The starting design was a nanobody, modeled against a cytosolic fatty-acid binding protein from Elasmobranchii, the sharks and rays. The target sequence may be just one domain of that protein.

Target: MAFNGKYELESQENFEPLMKALGLSDNIIEKYKDLSNVIELTQNGNSFQATYNYGSKAITNDFTIGQESEFLSFTGHRVKALAKLEGENKLVITMDGLTATMDLSGDKIIETMSNGEITAKKIWKRI

Starting nanobody: DVQLQASGGGSVQAGGSLRLSCVASQNISTFNIIGWYRQVPGSQRERVALIYKDEPKYAGSVEGRFTISRDNAKNSIYLQMNNLKPEDSAVYYCRARNFGVYWGQGTQVTVSS

Folding the sequences together gives this model.
Amino acid sequence: MAFNGKYELESQENFEPLMKALGLSDNIIEKYKDLSNVIELTQNGNSFQATYNYGSKAITNDFTIGQESEFLSFTGHRVKALAKLEGENKLVITMDGLTATMDLSGDKIIETMSNGEITAKKIWKRI
Amino acid sequence: DVQLQASGGGSVQAGGSLRLSCVASQNISTFNIIGWYRQVPGSQRERVALIYKDEPKYAGSVEGRFTISRDNAKNSIYLQMNNLKPEDSAVYYCRARNFGVYWGQGTQVTVSS
């Protein structure tokens, strides 16, 4: 419930370096680096639905805290993910080789994604 | 390259009304977020109103008094401002977003008590 809302991307950093470190080609990175500008989150207890909007295209992933799920990535690949909720305001999602966090702070979500060496960060502002 | 041209600012007494207009150089239906921001000297720009997926959203301080709208045929974004208060005095900027973010030049609104 605290995460419920629609959020506009306000800023980002280190997206390209992290994607390069994950092995994506420059062509793929350039195609997708600025596609998602809105996320829509629905929280009902421990069950979440996250929708990333890429202009006219959207990707929706459903997940439940403590249960392994498959996420559809923006490149069309499916990855296994496990989400934990720390307190009421922080999601920690572990995937193969990656850790993502979403930290709810006021009317913003601070999102990080890290492979342990490079951390990408996005700031989302509640619409 | 996208250009936004804002107009309609001016001076008005408290309780009055103004209508801001913003004309885009390209079809505004290509943006998924359009809106208005305002800025008082020494402060950050603050969001006043926006439209996302045809749904308007407003800052709490202007809800019920301001109405955002658009006219796709005229490539225009509007802000109808009613029951203006001295606190609404600011430079108003239109903003449009797709993969990039585009700002209009400001238009000054001054509300006297």

Residues are numbered sequentially along each chain, without an antibody numbering scheme. All structures and binding effects here are computed, and none has been tested experimentally.

The nanobody sat across several of the target's strands and a neighboring loop. Its Arg47, Arg95 and Arg97 formed salt bridges with the target's Glu8. In CDR2, Tyr52 lay against the target's Lys6, Val38 and Ile127 and hydrogen-bonded to Glu40 and Asn53, while the binder's Lys53 and Glu55 paired with Glu40 and Lys6. From CDR1, Ile33 rested on the target's Glu8 and Val38, and Asn32 hydrogen-bonded to its Asn37. In CDR3, Phe99 covered the target's Asp34 and Leu35.

Each variant was built on the incumbent, the best design up to that point.

## Variant 1: F99G

F99G, in CDR3, brought a predicted gain. The phenylalanine ring had rested on the target's loop residues Asp34 and Leu35, whereas glycine only grazed Asp34 and Asn37. Less contact does not explain the improvement, though glycine may have let the binder's loop settle more comfortably. This variant became the incumbent.

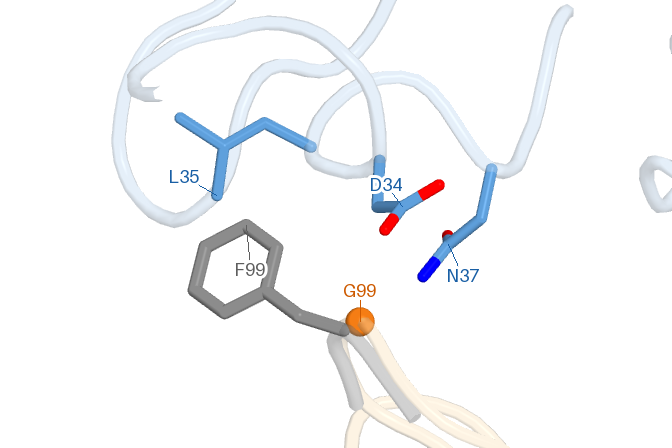
F99G near the target's Asp34, Leu35 and Asn37, with the old side chain in gray, the new residue in orange and target residues in blue. Here and below, any dashes link polar atoms that lie close in one sampled model; a bond that most other predictions lack is treated as absent in the text.

## Variant 2: R97E

R97E, also in CDR3, was predicted to be strongly deleterious. Arginine had formed a salt bridge with the target's Glu8, hydrogen-bonded to the backbone of Leu9, and packed against both residues and Asn37. With glutamate, the model found no reliable binding arrangement. Putting a negative charge beside Glu8 probably turned attraction into repulsion, and Arg97 stayed.

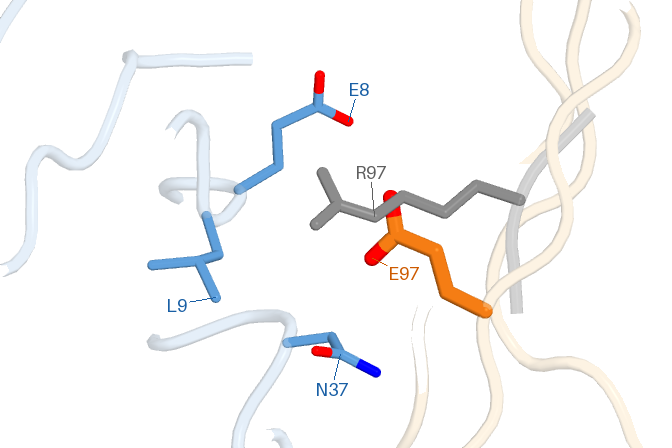
R97E with the target's Glu8, Leu9 and Asn37.

## Variant 3: N98R

N98R was predicted to be neutral. The binder's Asn98 had used its backbone to hydrogen-bond to the target's Asn37, which arginine only brushed. That bond appeared dispensable, and the added charge found no partner. The incumbent was unchanged.

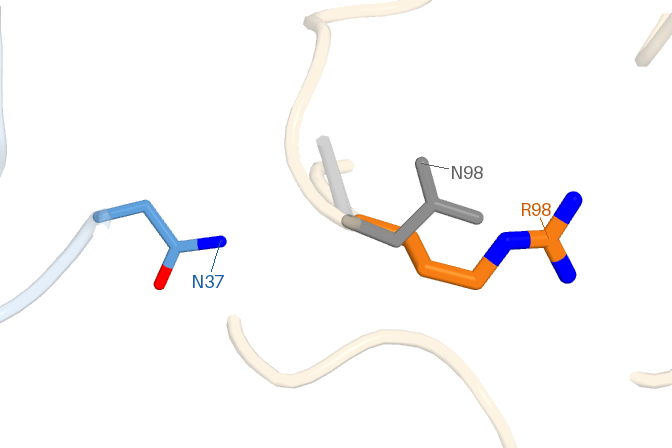
N98R beside the target's Asn37.

## Variant 4: G99A

With G99A, the nanobody was about as likely to bind as the incumbent, by the model. Alanine made the same faint contact with the target's Asp34 and Asn37 as glycine had. There seemed to be room for a methyl group in this design but no reward for it, so glycine remained.

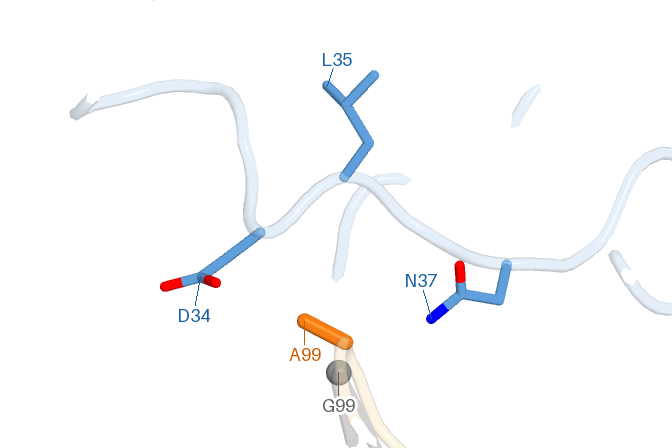
G99A near the target's Asp34, Leu35 and Asn37.

## Variant 5: K57H+G100K

K57H+G100K came out ahead in the prediction. In CDR2, Lys57 had by now been only skimming the target's Ile127, and histidine packed against it. In CDR3, Gly100 had made no lasting contact, and lysine just reached the target's Asp34. The binder's Asn98 lost its backbone bond to Asn37.

A flat ring on a hydrophobic side chain and a positive charge near an acid were both plausible benefits, but their shares could not be separated. Both mutations entered the incumbent.

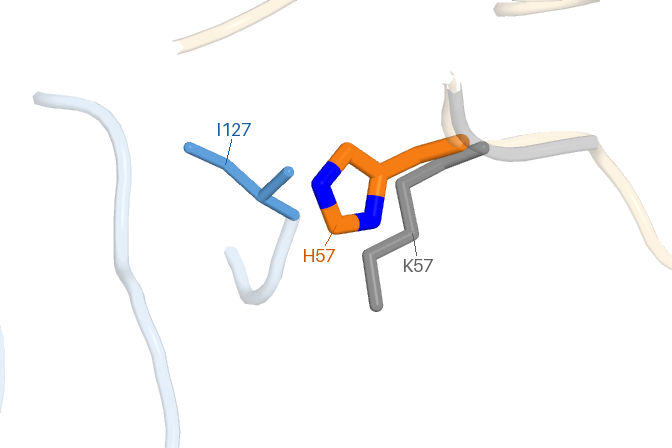
K57H next to the target's Ile127.

## Variant 6: N32K+G99Q

For N32K+G99Q, the prediction was a large loss. In CDR1, Asn32's hydrogen bond to the target's Asn37 gave way to glancing contacts between lysine and Leu35, Asn37, Asn53 and Gly55. The binder's Gln99 settled on Leu35, and Asn98 regained its backbone bond. A long, charged side chain may have fitted poorly among those uncharged target residues, but either mutation could have been responsible. Neither was kept.

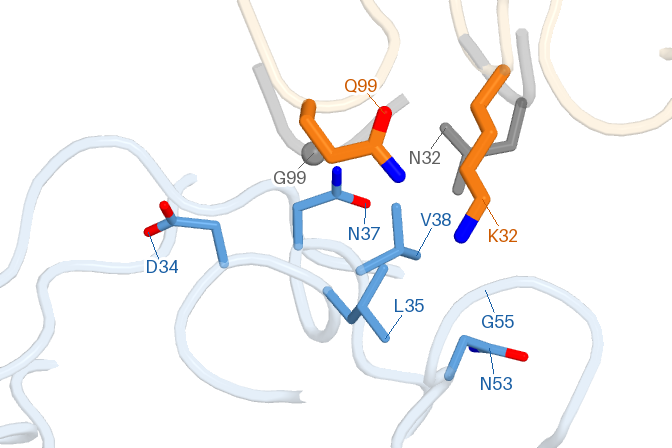
N32K+G99Q among the target's Asp34, Leu35, Asn37, Val38, Asn53 and Gly55.

## Variant 7: I28V+G99F

I28V+G99F was predicted to be harmful. At position 28 in CDR1, neither isoleucine nor valine made steady contact with the target. The restored Phe99 again covered the target's Asp34 and Leu35. The result agreed with the earlier preference for glycine over phenylalanine, although this pair alone could not assign the blame. The incumbent stood.

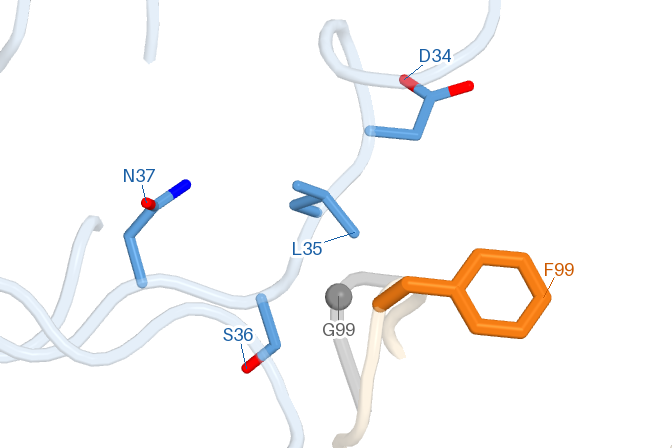
G99F with the target's Asp34, Leu35, Ser36 and Asn37.

## Variant 8: R97H+G99H

R97H+G99H came out behind in the prediction. His97 hydrogen-bonded to the target's Glu8 and lay against Glu8 and Asn37, but arginine's salt bridge and its hold on Leu9 were gone. His99 only grazed the target's Asp34. Histidine is shorter than arginine and mostly uncharged, which made position 97 a plausible, if unconfirmed, source of the loss. Both mutations were dropped.

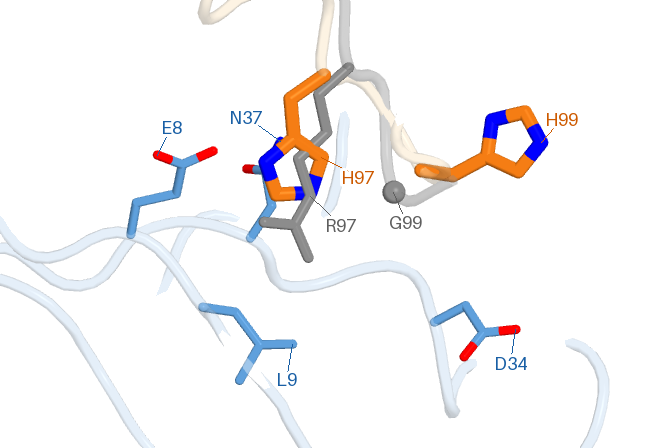
R97H+G99H with the target's Glu8, Leu9, Asp34 and Asn37.

## Variant 9: Y52M

Y52M, in CDR2, left the nanobody much less likely to bind, by the model. Tyrosine had packed against the target's Lys6, Val38 and Ile127 while hydrogen-bonding to Glu40 and Asn53. The methionine variant could not be placed on the target with confidence. A flexible chain with neither ring nor hydroxyl presumably could not do both jobs, and Tyr52 was retained.

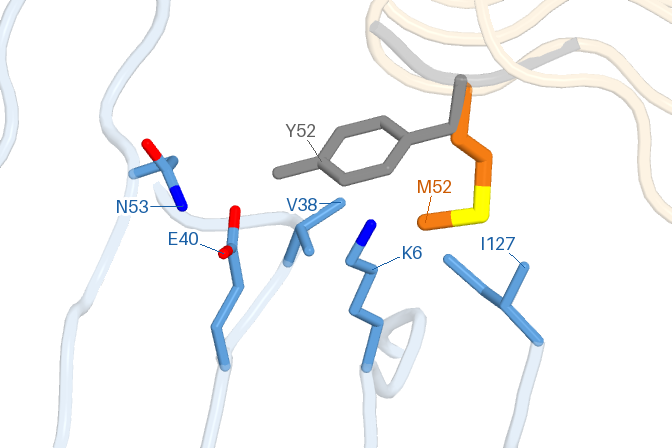
Y52M laid onto the earlier design's pose, with the target's Lys6, Val38, Glu40, Asn53 and Ile127.

## Variant 10: R97T

R97T gave a predicted loss. Threonine rested on the target's Ser36 and gave up arginine's contacts with Glu8, Leu9 and Asn37. Elsewhere, the binder's Tyr52 gained packing against Glu40. A short, neutral side chain apparently lacked the reach and charge this site favored, so the mutation was discarded.

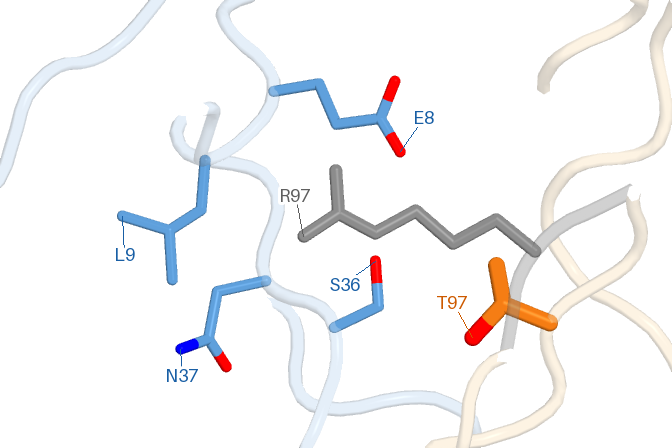
R97T with the target's Glu8, Leu9, Ser36 and Asn37.

## Variant 11: R95Y

The CDR3 mutation R95Y was predicted to be deleterious. Tyrosine hydrogen-bonded to the target's Glu8 and packed against it, in place of arginine's salt bridge. The binder's Leu50 also lost its contact with Ile127. A neutral donor seemed a poorer partner for Glu8 than a positive charge, though the lost packing may have contributed. Arg95 stayed.

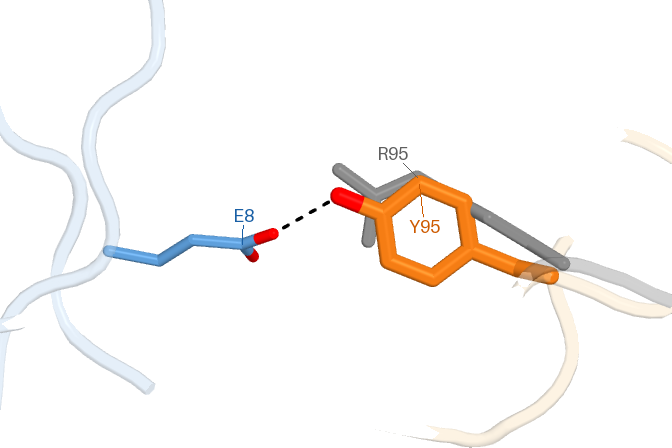
R95Y beside the target's Glu8.

## Variant 12: I28V

On its own, I28V was predicted to be harmless. Position 28 still had no steady contact with the target, while the binder's Tyr52 gained packing on Glu40 and Arg97 lost its packing on Leu9. Valine was not adopted, but its neutrality on the same incumbent pointed to Phe99 as the cause of the loss in variant 7.

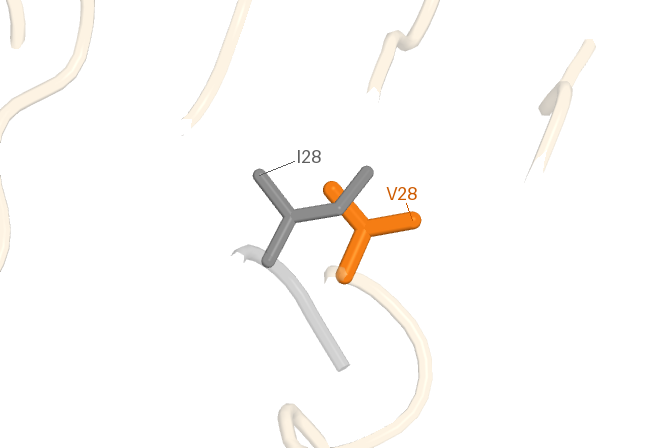
I28V, with no target residue close enough to be drawn.

## Variant 13: G99R

G99R came out level with the incumbent in the prediction. Arginine lay against the target's Leu35, where glycine had only brushed Asp34 and Asn37. The binder's Asn98 recovered its backbone bond to Asn37, but Arg97 lost its packing against Leu9 and Asn37. These changes may have canceled out, and size alone evidently did not explain the trouble with phenylalanine. Glycine was kept.

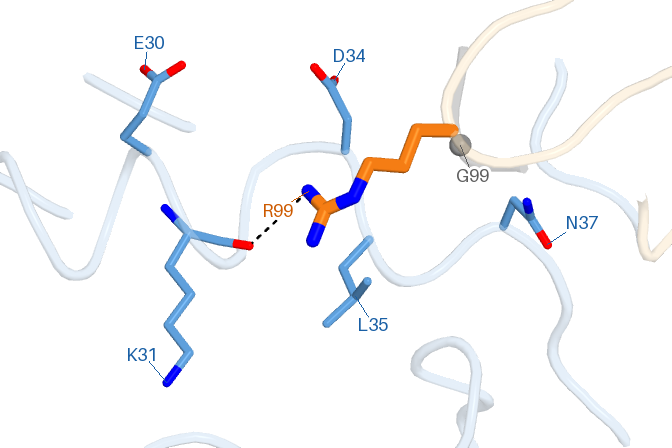
G99R near the target's Glu30, Lys31, Asp34, Leu35 and Asn37.

## Variant 14: N32V

N32V produced a large predicted gain. The binder's Asn32 had hydrogen-bonded to the target's Asn37, and valine packed against that residue instead. Asn37 now formed a hydrogen bond with the backbone of the binder's Gly99, and Tyr52 added packing against Glu40.

An exposed hydrogen bond can be worth little, since water offers the same thing. Compact, branched valine may have fitted more snugly while leaving Asn37 free to pair with CDR3. This variant became the incumbent.

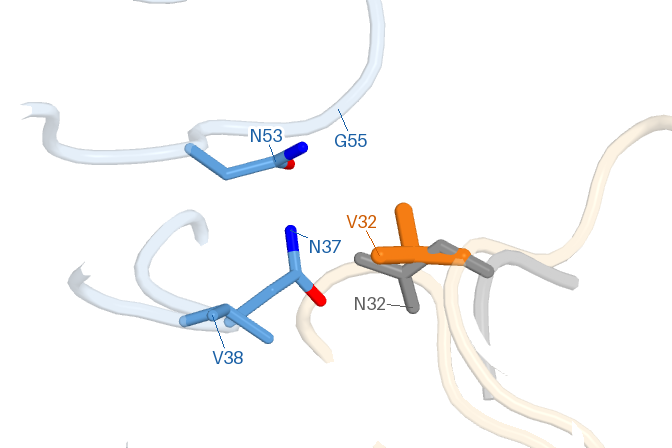
N32V with the target's Asn37, Val38, Asn53 and Gly55.

## Variant 15: Y52L+K53A

Y52L+K53A, both in CDR2, was predicted to be very harmful. Leucine still touched the target's Lys6 and Val38 but lost tyrosine's contact with Ile127 and its packing and hydrogen bond with Glu40. Alanine removed the salt bridge from the binder's Lys53 to Glu40, and framework Arg47 lost its bridge to Glu8. Stripping Glu40 of both partners probably mattered, though the cost could not be divided between the mutations. Neither was carried forward.

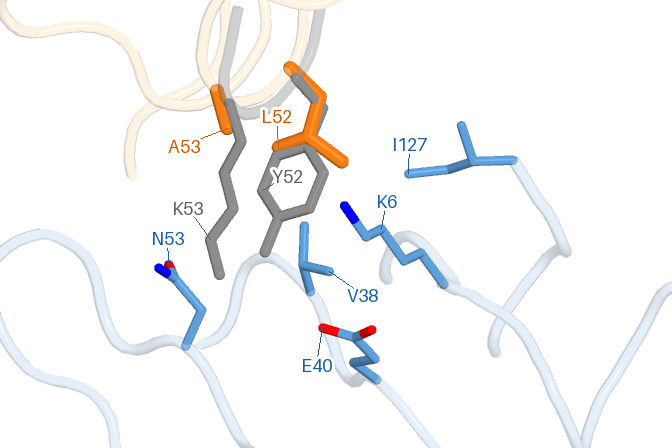
Y52L+K53A with the target's Lys6, Val38, Glu40, Asn53 and Ile127.

## Variant 16: R97K

R97K made the nanobody less likely to bind, by the model. Lysine preserved the salt bridge and packing with the target's Glu8, along with the hydrogen bond to the Leu9 backbone. What went missing was the packing against Leu9 and Asn37. This suggested that arginine's broad, flat guanidinium group contributed shape as well as charge, and arginine remained.

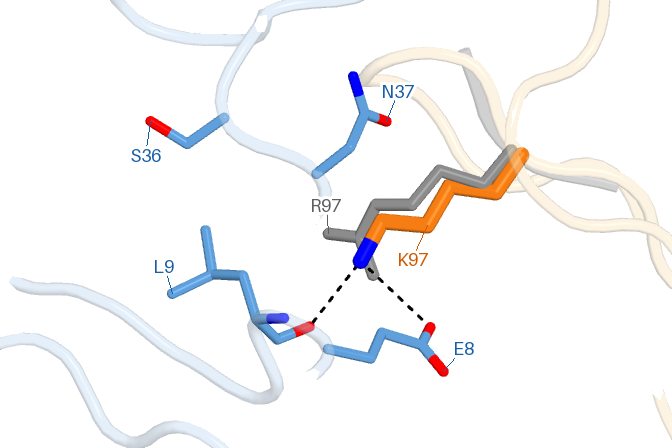
R97K with the target's Glu8, Leu9, Ser36 and Asn37.

## Variant 17: R97S

R97S came out far behind in the prediction. Serine made only slight contact with the target's Ser36, abandoning Glu8, Leu9 and Asn37. The binder's Val32 shifted from the target's Asn37 to Gly55, and Gly99 traded its bond with Asn37 for one with the Ser36 backbone. The binder's Tyr37 picked up a hydrogen bond to Glu8. These rearrangements suggested that Arg97 also helped hold its neighbors in place. The incumbent was retained.

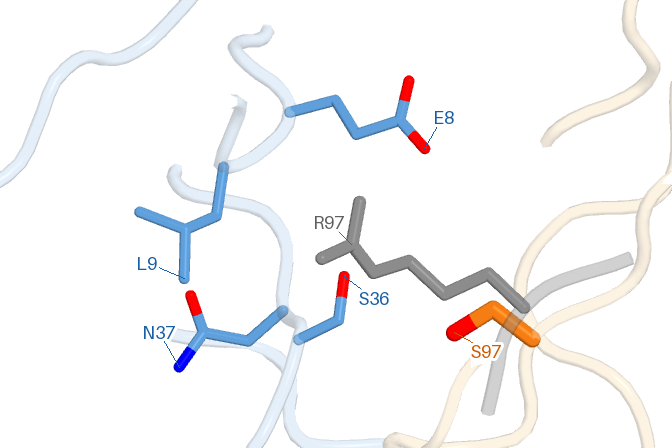
R97S with the target's Glu8, Leu9, Ser36 and Asn37.

## Variant 18: Y52F

A large predicted loss followed Y52F. Phenylalanine still packed against the target's Lys6, Val38 and Glu40, but the hydrogen bond to Glu40 and the contact with Ile127 disappeared. The binder's Arg47 lost its salt bridge to Glu8 and lay against Ile127, while Arg97 lost touch with Asn37. Since only a hydroxyl had been removed, that group likely helped set the position of the wider interface. Tyrosine stayed.

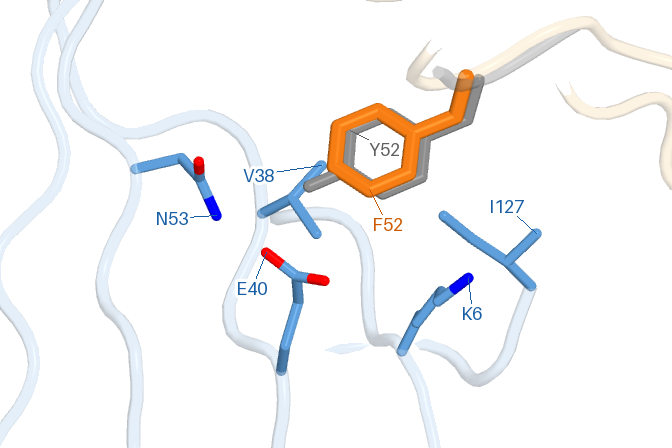
Y52F with the target's Lys6, Val38, Glu40, Asn53 and Ile127.

## Variant 19: G99A

Tried on the current incumbent, G99A was predicted to be strongly deleterious. Alanine rested on the target's Asp34, but glycine's backbone hydrogen bond to Asn37 was lost, as was the packing of the binder's Val32 against Asn37.

The same mutation had been neutral in variant 4, before either contact existed. The new arrangement may have needed a backbone shape or close approach that only glycine allowed. Gly99 was kept.

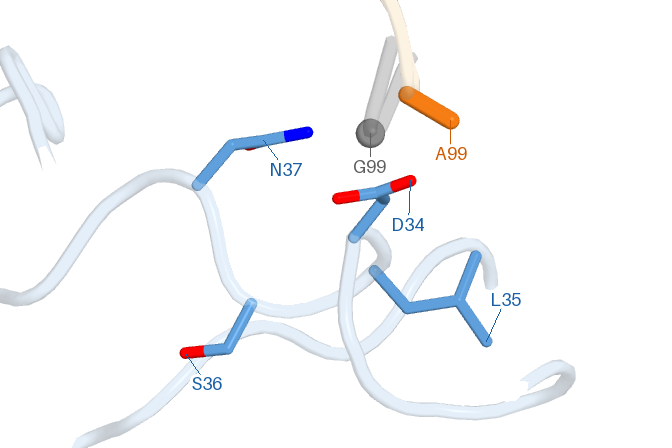
G99A with the target's Asp34, Leu35, Ser36 and Asn37.

## The final design and what the target wants

The best design was variant 14, carrying N32V+K57H+F99G+G100K. It came out far ahead of the start in the prediction, with a confidently modeled interface.

Final nanobody: DVQLQASGGGSVQAGGSLRLSCVASQNISTFVIIGWYRQVPGSQRERVALIYKDEPHYAGSVEGRFTISRDNAKNSIYLQMNNLKPEDSAVYYCRARNGKVYWGQGTQVTVSS

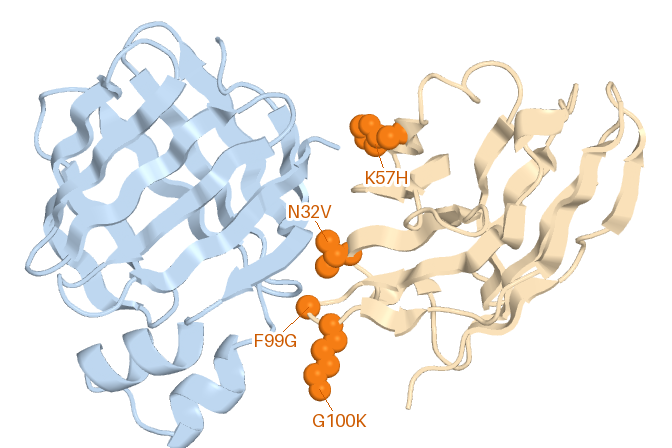
The whole final complex, with the target in pale blue, the binder in pale orange and the side chains that differ from the start as orange spheres.

The predictions favored positive charge around the target's Glu8, supplied by the binder's Arg47, Arg95 and Arg97. Position 97 called for arginine in particular, which also held the target's Leu9 and Asn37. Lysine fell short, and small neutral or acidic residues were disfavored, as was tyrosine at 95.

At binder position 52, the model wanted tyrosine, with its ring against the target's Lys6, Val38 and Ile127 and its hydroxyl on Glu40, next to the salt bridge from Lys53. Every replacement tried, even phenylalanine, came with a large predicted loss.

Around the target's Asn37, the favored arrangement was compact valine at binder position 32 and glycine at 99, bonding through its backbone. Phenylalanine at 99 was disfavored despite its added contact, and with Val32 in place even alanine was a change to avoid. At the edges, the binder's His57 on Ile127 and Lys100 on Asp34 were favored as a pair, while the mutations tried at 28 and 98 made little predicted difference on their own.